A helical minibinder against a SocA-like Panacea domain

The surface covered by this binder combined an exposed phenylalanine on a helix, a loop carrying tryptophan and tyrosine, and a rim of polar side chains. It belonged to an antitoxin SocA-like Panacea domain-containing protein from Lactobacillaceae. All structures and binding effects described here were computed, and none was measured.

Target sequence: MSYQSMDIANLIVSLGIESEDYLTNLKLQKVLYFLNASFLVEKDKPLLDESFSRWTYGPVIESVYSEFKTYGSSPITETKPIIKTNGKPFDYDVIPFDVNKVGISADDLEDLKANFAQLNQFDPFTLVNKTHEESLWYEYEKAITTYSAPRYNNDEIKEYFSKHTSEQIWKK

Starting binder, 77 residues: STPLNKEISRLSFKAFAYAKAGENLDEAQELRKRAHKILARLKEEDGPDHPDTMQHQDLVNVLDKAVDKAVAEAAAQ

The two are predicted to dock like this:
Amino acid sequence: MSYQSMDIANLIVSLGIESEDYLTNLKLQKVLYFLNASFLVEKDKPLLDESFSRWTYGPVIESVYSEFKTYGSSPITETKPIIKTNGKPFDYDVIPFDVNKVGISADDLEDLKANFAQLNQFDPFTLVNKTHEESLWYEYEKAITTYSAPRYNNDEIKEYFSKHTSEQIWKK
Amino acid sequence: STPLNKEISRLSFKAFAYAKAGENLDEAQELRKRAHKILARLKEEDGPDHPDTMQHQDLVNVLDKAVDKAVAEAAAQ
Repeated sequence: MSYQSMDIANLIVSLGIESEDYLTNLKLQKVLYFLNASFLVEKDKPLLDESFSRWTYGPVIESVYSEFKTYGSSPITETKPIIKTNGKPFDYDVIPFDVNKVGISADDLEDLKANFAQLNQFDPFTLVNKTHEESLWYEYEKAITTYSAPRYNNDEIKEYFSKHTSEQIWKK
Repeated sequence: STPLNKEISRLSFKAFAYAKAGENLDEAQELRKRAHKILARLKEEDGPDHPDTMQHQDLVNVLDKAVDKAVAEAAAQ
């Protein structure tokens, strides 16, 4: 069972805020990618309900990128509220993010926190380089530069990291 | 703008490596300056909201902090 991408993104942003080690949008995307890989390998399930796109600086969940686009390159200092329609035209509820409403299991949350703590120690340049060193990215480099690369496939991500255990940088 | 995307990436990664090592800081500052000039050209050619431009801006900001920190640490020696 995967989670909504924005719920996980908000959760990770909140962990960065709590640790006072704030994430930029770019770093958030790389962290989400490696967290998803950790769930595929170690828990045999995807973390996120969307696929990553192959961009110039590595994997991106486009919906999450768009939500935090207003920060540009600045550190993200707040989670994004959830906007729900209330059945009336041009009328909707703005609901603050609440981790208790994500429906994340205690086991998944514990694993996510531990892996995030490891990943957040890397600078963004290192994380980007790690993704560029993966065949999952560099075999598509020409297509990426022409904006025609297909999205990542979770089965291929799981297979890659299962075969390249030293690249599981979320581990201690 | 493929040539500019490759050049700013090359400059930014090299400058960051110098800053992280605390080595060649004069060159790191020159590479950072050149990366900023290319970023300005990318904003003109592709727009400031183009995904490549935004990502380059993010990395250049990280680079700026790293170079500033390395230069400050060297001066405090």

The binder initially used mainly its first and third helices. Its S12, F13, F16, L59, V62 and L63 surrounded target F125, while Q55, H56 and L59 lay against target Y57. Binder D52 hydrogen-bonded to target T56 and Y147, D58 to target T24, and N61 to target S73. Each candidate was made from, and compared with, the best design so far, called the reference.

For D58L+L59V, the predicted change in binding was a large decrease. Leucine at binder position 58 could not keep the aspartate's hydrogen bond to target T24, and it also left L26, resting on G72 and S73. The shorter valine at 59 still touched target Y57 and F125 but no longer reached L26 or P124. Either the lost polar anchor or the thinner packing could have been responsible.

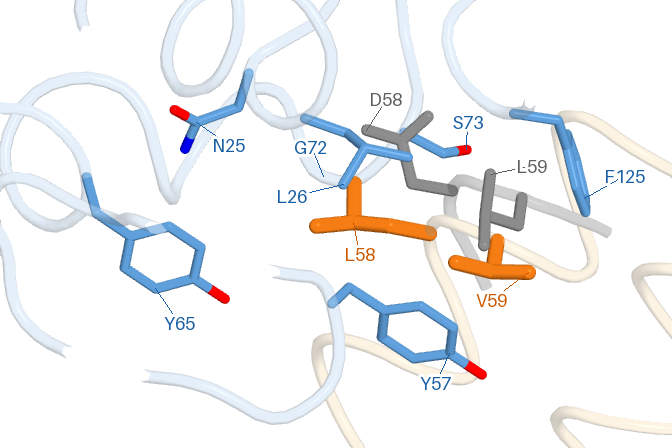
D58L+L59V near target L26, Y57, S73 and F125, with old side chains in gray, new ones in orange and target residues in blue. The close-ups each come from a single predicted structure, whose polar contacts are dashed; the description keeps to bonds found in a majority of the models.

The modelled effect of N5F+Q55R on target engagement was a steep reduction. Binder N5 had only grazed target Y147, whereas Q55 had sat among target L26, W55 and Y57. The candidate could not be placed reliably on the target, so its contacts were unknown. A long, charged arginine may have fitted that largely nonpolar site poorly, but the phenylalanine could not be ruled out.

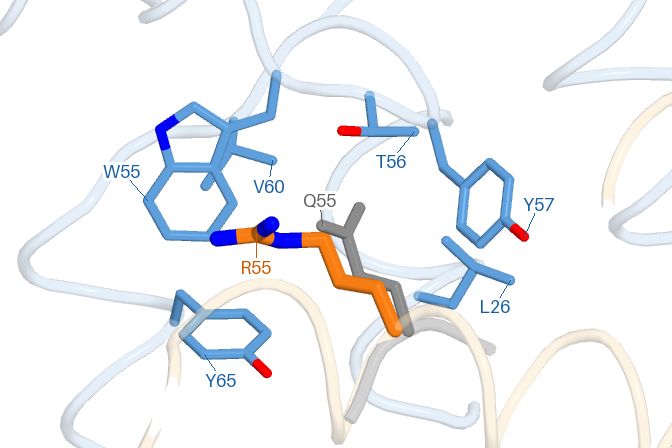
Q55R with target L26, W55, T56, Y57, V60 and Y65.

The binder with R34K+L59M was predicted to outbind the reference, and it became the new reference. Position 34, on the second helix, had no lasting contact with the target as either residue. Methionine at 59 kept the leucine's contacts with target L26, Y57, P124 and F125 and extended to V128, while binder S9 eased away from Y57. A flexible, unbranched side chain reaching further into this hydrophobic patch was the likelier source of the gain, although it was not tested alone.

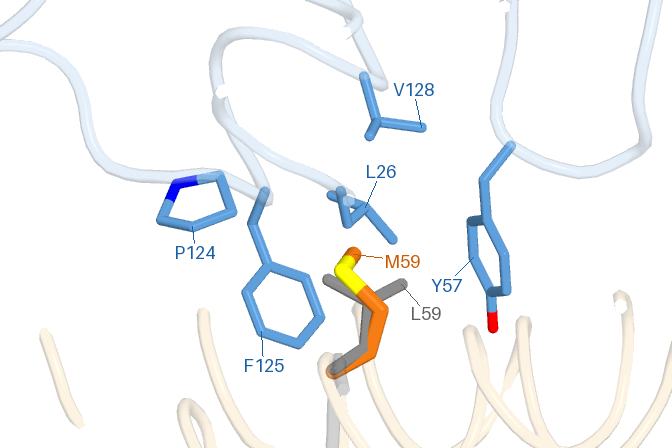
L59M among target L26, Y57, P124, F125 and V128.

For S12M, computed binding fell sharply. Serine and methionine both packed against target F125, and new contacts appeared at the binder's N-terminus, from P3 to target T145 and Y147 and from L4 to target T56. The contacts did not explain the drop, though they hinted that extra bulk beside F125 had shifted the first helix.

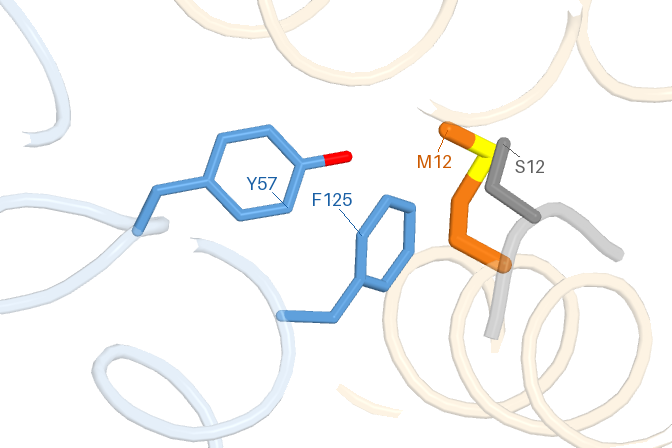
S12M beside target Y57 and F125.

L63S left predicted engagement comparable to the reference, and it was not kept. Serine still touched target F125, as leucine had. Binder S9 regained target Y57, and F13 lost target N129. Position 63 apparently did not need a large hydrophobic side chain.

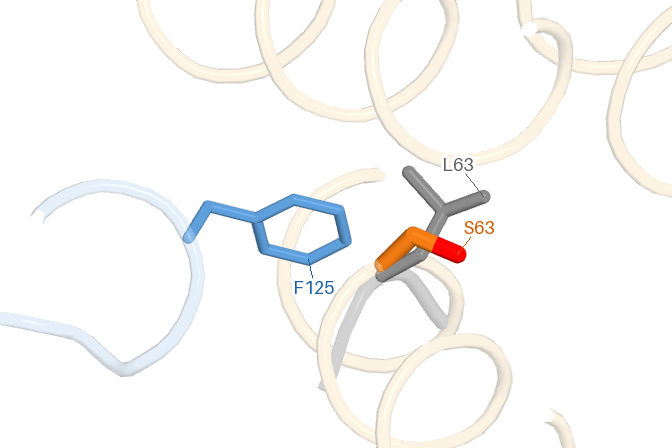
L63S next to target F125.

The binder with D52K+Q55I was predicted to underperform the reference by a wide margin. Lysine at 52 reversed the charge and gave up the hydrogen bonds to target T56 and Y147, merely lying against W55 and Y147. Isoleucine at 55 kept target L26, W55 and Y57 and added Y65. Further along the helix, binder D58 lost its bond to target T24. The broken polar contacts offered a plausible explanation, despite a new bond from binder N5 to target Y147, but the two mutations were not separated.

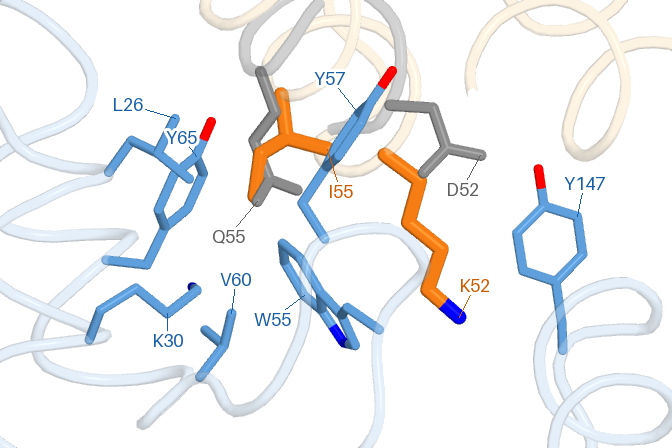
D52K+Q55I with target L26, K30, W55, Y57, Y65 and Y147.

For F13L+H56M, the prediction was essentially no change in binding, and the reference stayed. Leucine at 13 held target F125 but let go of V128 and N129. Methionine at 56 packed on target Y57 without the histidine's hydrogen bond, and binder N5 bonded to that tyrosine instead. The lost contacts seemed dispensable here, or were offset by the new ones.

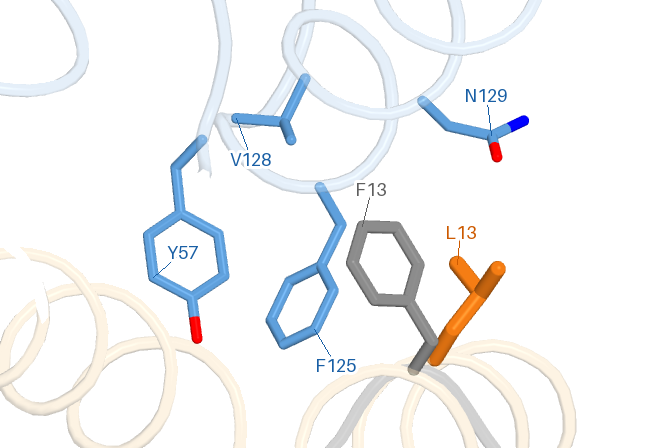
F13L facing target Y57, F125, V128 and N129.

F13V+V62N greatly reduced modelled engagement. Valine at 13 retained only target F125, as leucine had in the previous candidate. Asparagine at 62 stayed against target P124 and F125, putting a polar amide where valine had offered a nonpolar surface. Burying that amide without a hydrogen-bond partner may have been costly, and the small valine at 13 may also have covered F125 less well than leucine.

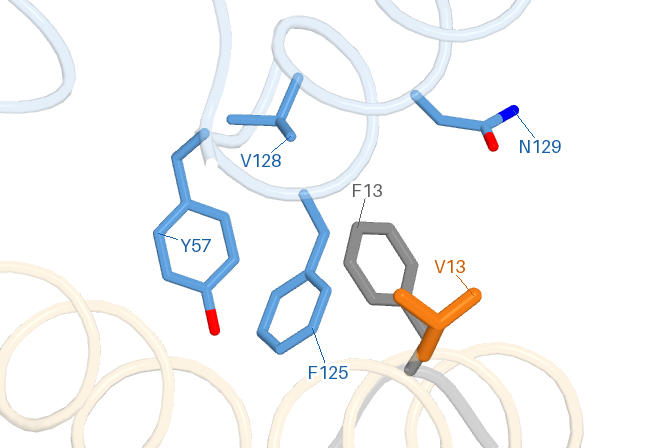
F13V facing target Y57, F125, V128 and N129.

The binder with N5D+S9G was expected to bind far more weakly than the reference. Binder N5 and S9 had only brushed target Y147 and Y57, respectively, and neither replacement made a stable contact. Such small losses hardly accounted for the result. Glycine may have destabilized the first helix, or the added negative charge may have been unfavorable.

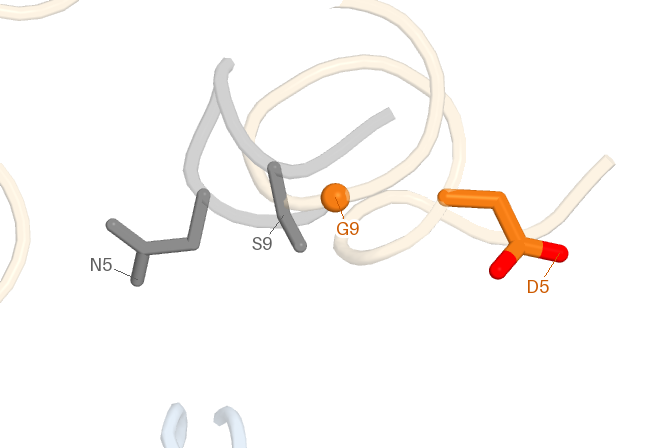
N5D+S9G with the old binder laid onto the new pose, and no target residue near enough to be drawn.

For S9M, predicted binding increased, and this candidate became the reference. Where serine had scarcely reached target Y57, methionine packed against both T56 and Y57, and binder Q55 gained a contact with target Y65. As the only mutation, it could be credited with the gain. The longer side chain probably filled open space beside the tyrosine ring, and methionine also suits a helix well.

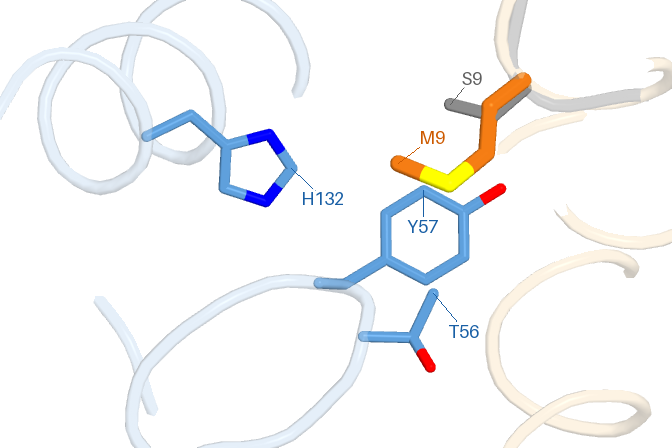
S9M with target T56, Y57 and H132.

The effect of F16W+H56E on computed engagement was a reduction. Tryptophan at 16 met the same target residues as phenylalanine, D123 and F125. Glutamate at 56 stayed on target Y57 but lost the hydrogen bond, and new contacts from binder M9 to target H132 and from D49 to target K69 did not compensate. Since the bond had also been lost with H56M at no net cost, a charge against the aromatic ring or the bulk of tryptophan seemed the more likely cause.

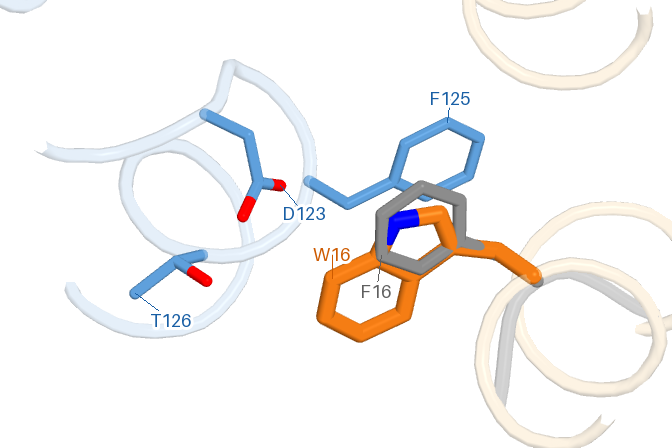
F16W beside target D123, F125 and T126.

The binder with M54S+M59F was predicted to fall far short of the reference. Serine at 54 traded packing on target K69 and G72 for a hydrogen bond to Y65, which binder Q55 no longer touched. Phenylalanine at 59 kept all the methionine's partners. The loss may have come from uncovering K69 and G72, from fitting a rigid ring into a space suited to a flexible chain, or from both.

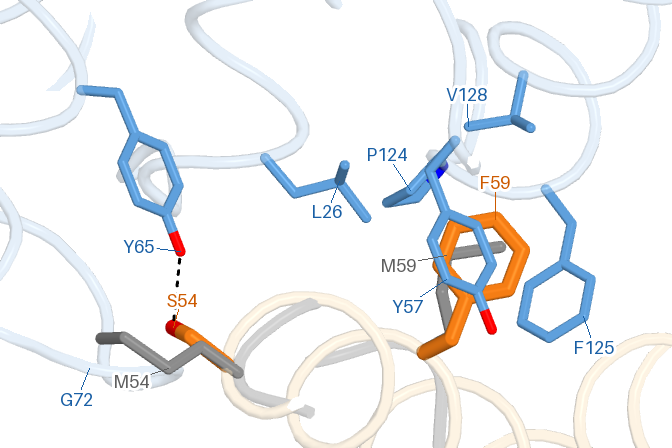
M54S+M59F among target L26, Y57, Y65, G72, P124, F125 and V128.

For F13L+M59Y, the prediction was a large decrease in binding. Leucine at 13 again touched only target F125. Tyrosine at 59 kept target Y57, F125 and V128 but lost L26 and P124. Because F13L had been tolerated alongside H56M, suspicion fell mainly on the tyrosine, whose ring and hydroxyl probably fitted this hydrophobic patch badly.

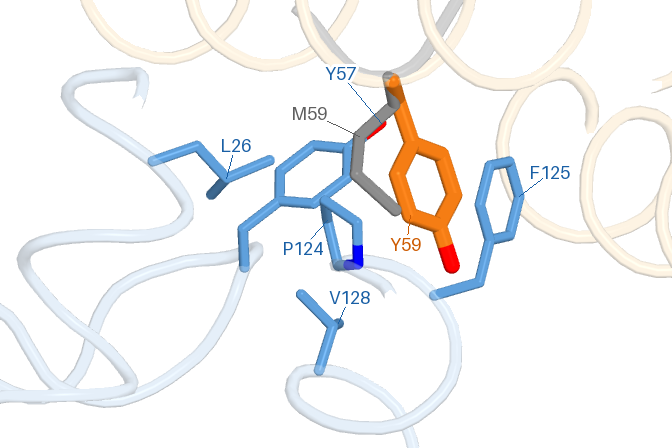
M59Y among target L26, Y57, P124, F125 and V128.

H56V+N61H lowered modelled engagement relative to the reference. Valine at 56 packed on target Y57, with binder N5 again supplying the hydrogen bond, and histidine at 61 preserved the bond to target S73. Meanwhile, binder M9 lost target T56, Q57 lost target S73, and M59 lost target P124. This scattered loosening suggested a shift in the binder's seating, perhaps because branched valine suits a helix poorly, though either mutation could have caused it.

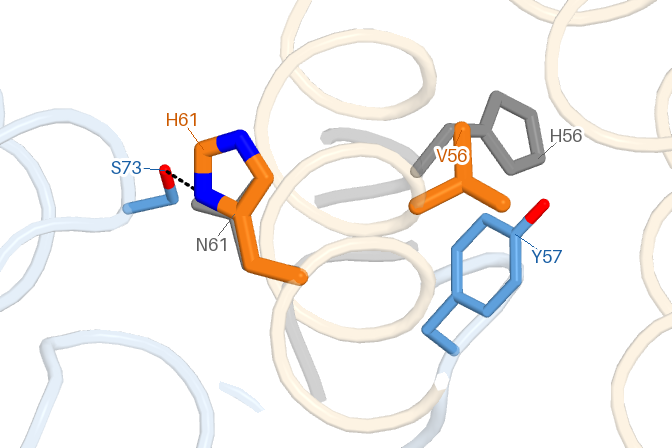
H56V+N61H with target Y57 and S73.

The binder with Q57E was predicted to match the reference, and the mutation was not adopted. Glutamine had packed on target S73, whereas glutamate only skimmed it. Binder D58 gained a hydrogen bond to the backbone of target L26, and M54 lost target G72. This edge position appeared to tolerate a negative charge.

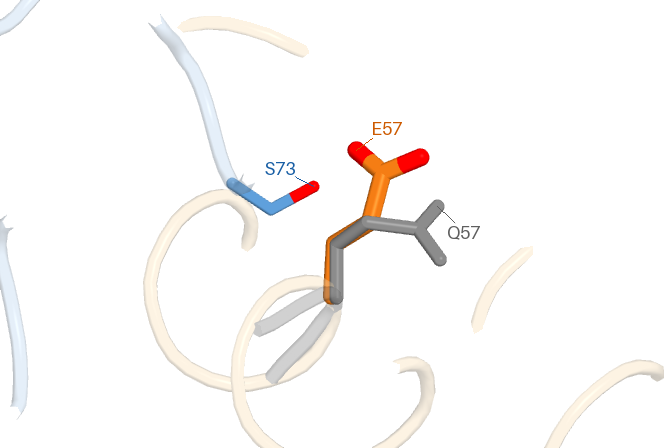
Q57E beside target S73.

The best design overall carried S9M+R34K+L59M. It had a confidently modelled interface and was predicted to bind far better than the starting binder.

Final binder: STPLNKEIMRLSFKAFAYAKAGENLDEAQELRKKAHKILARLKEEDGPDHPDTMQHQDMVNVLDKAVDKAVAEAAAQ

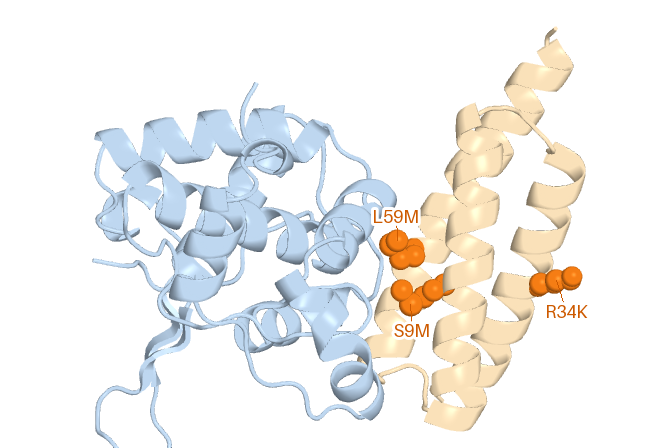
The final complex, with the target in pale blue, the binder in pale orange and the side chains that differ from the start as orange spheres.

Taken together, the predictions favored flexible hydrophobic side chains around target Y57 and F125. Methionine at binder position 9, against target T56 and Y57, had the clearest support. Methionine at 59, spanning target L26 to V128, came next, and candidates with valine or an aromatic ring there fared much worse. Around target F125, the predictions favored a small residue at binder position 12, phenylalanine or possibly leucine at 13, phenylalanine at 16 and a nonpolar residue at 62.

On the polar rim, they favored keeping binder D52 for target T56 and Y147 and binder D58 for target T24, along with M54 and Q55 between them. Binder positions 57 and 63 were forgiving of the substitutions tried, and 56 accepted methionine alongside F13L. The clearest thing to avoid was methionine's bulk at 12. Glycine at 9, positive charge at 52 or 55, glutamate or valine at 56 and asparagine at 62 also accompanied weaker predicted binding, but each of those warnings rested on paired mutations.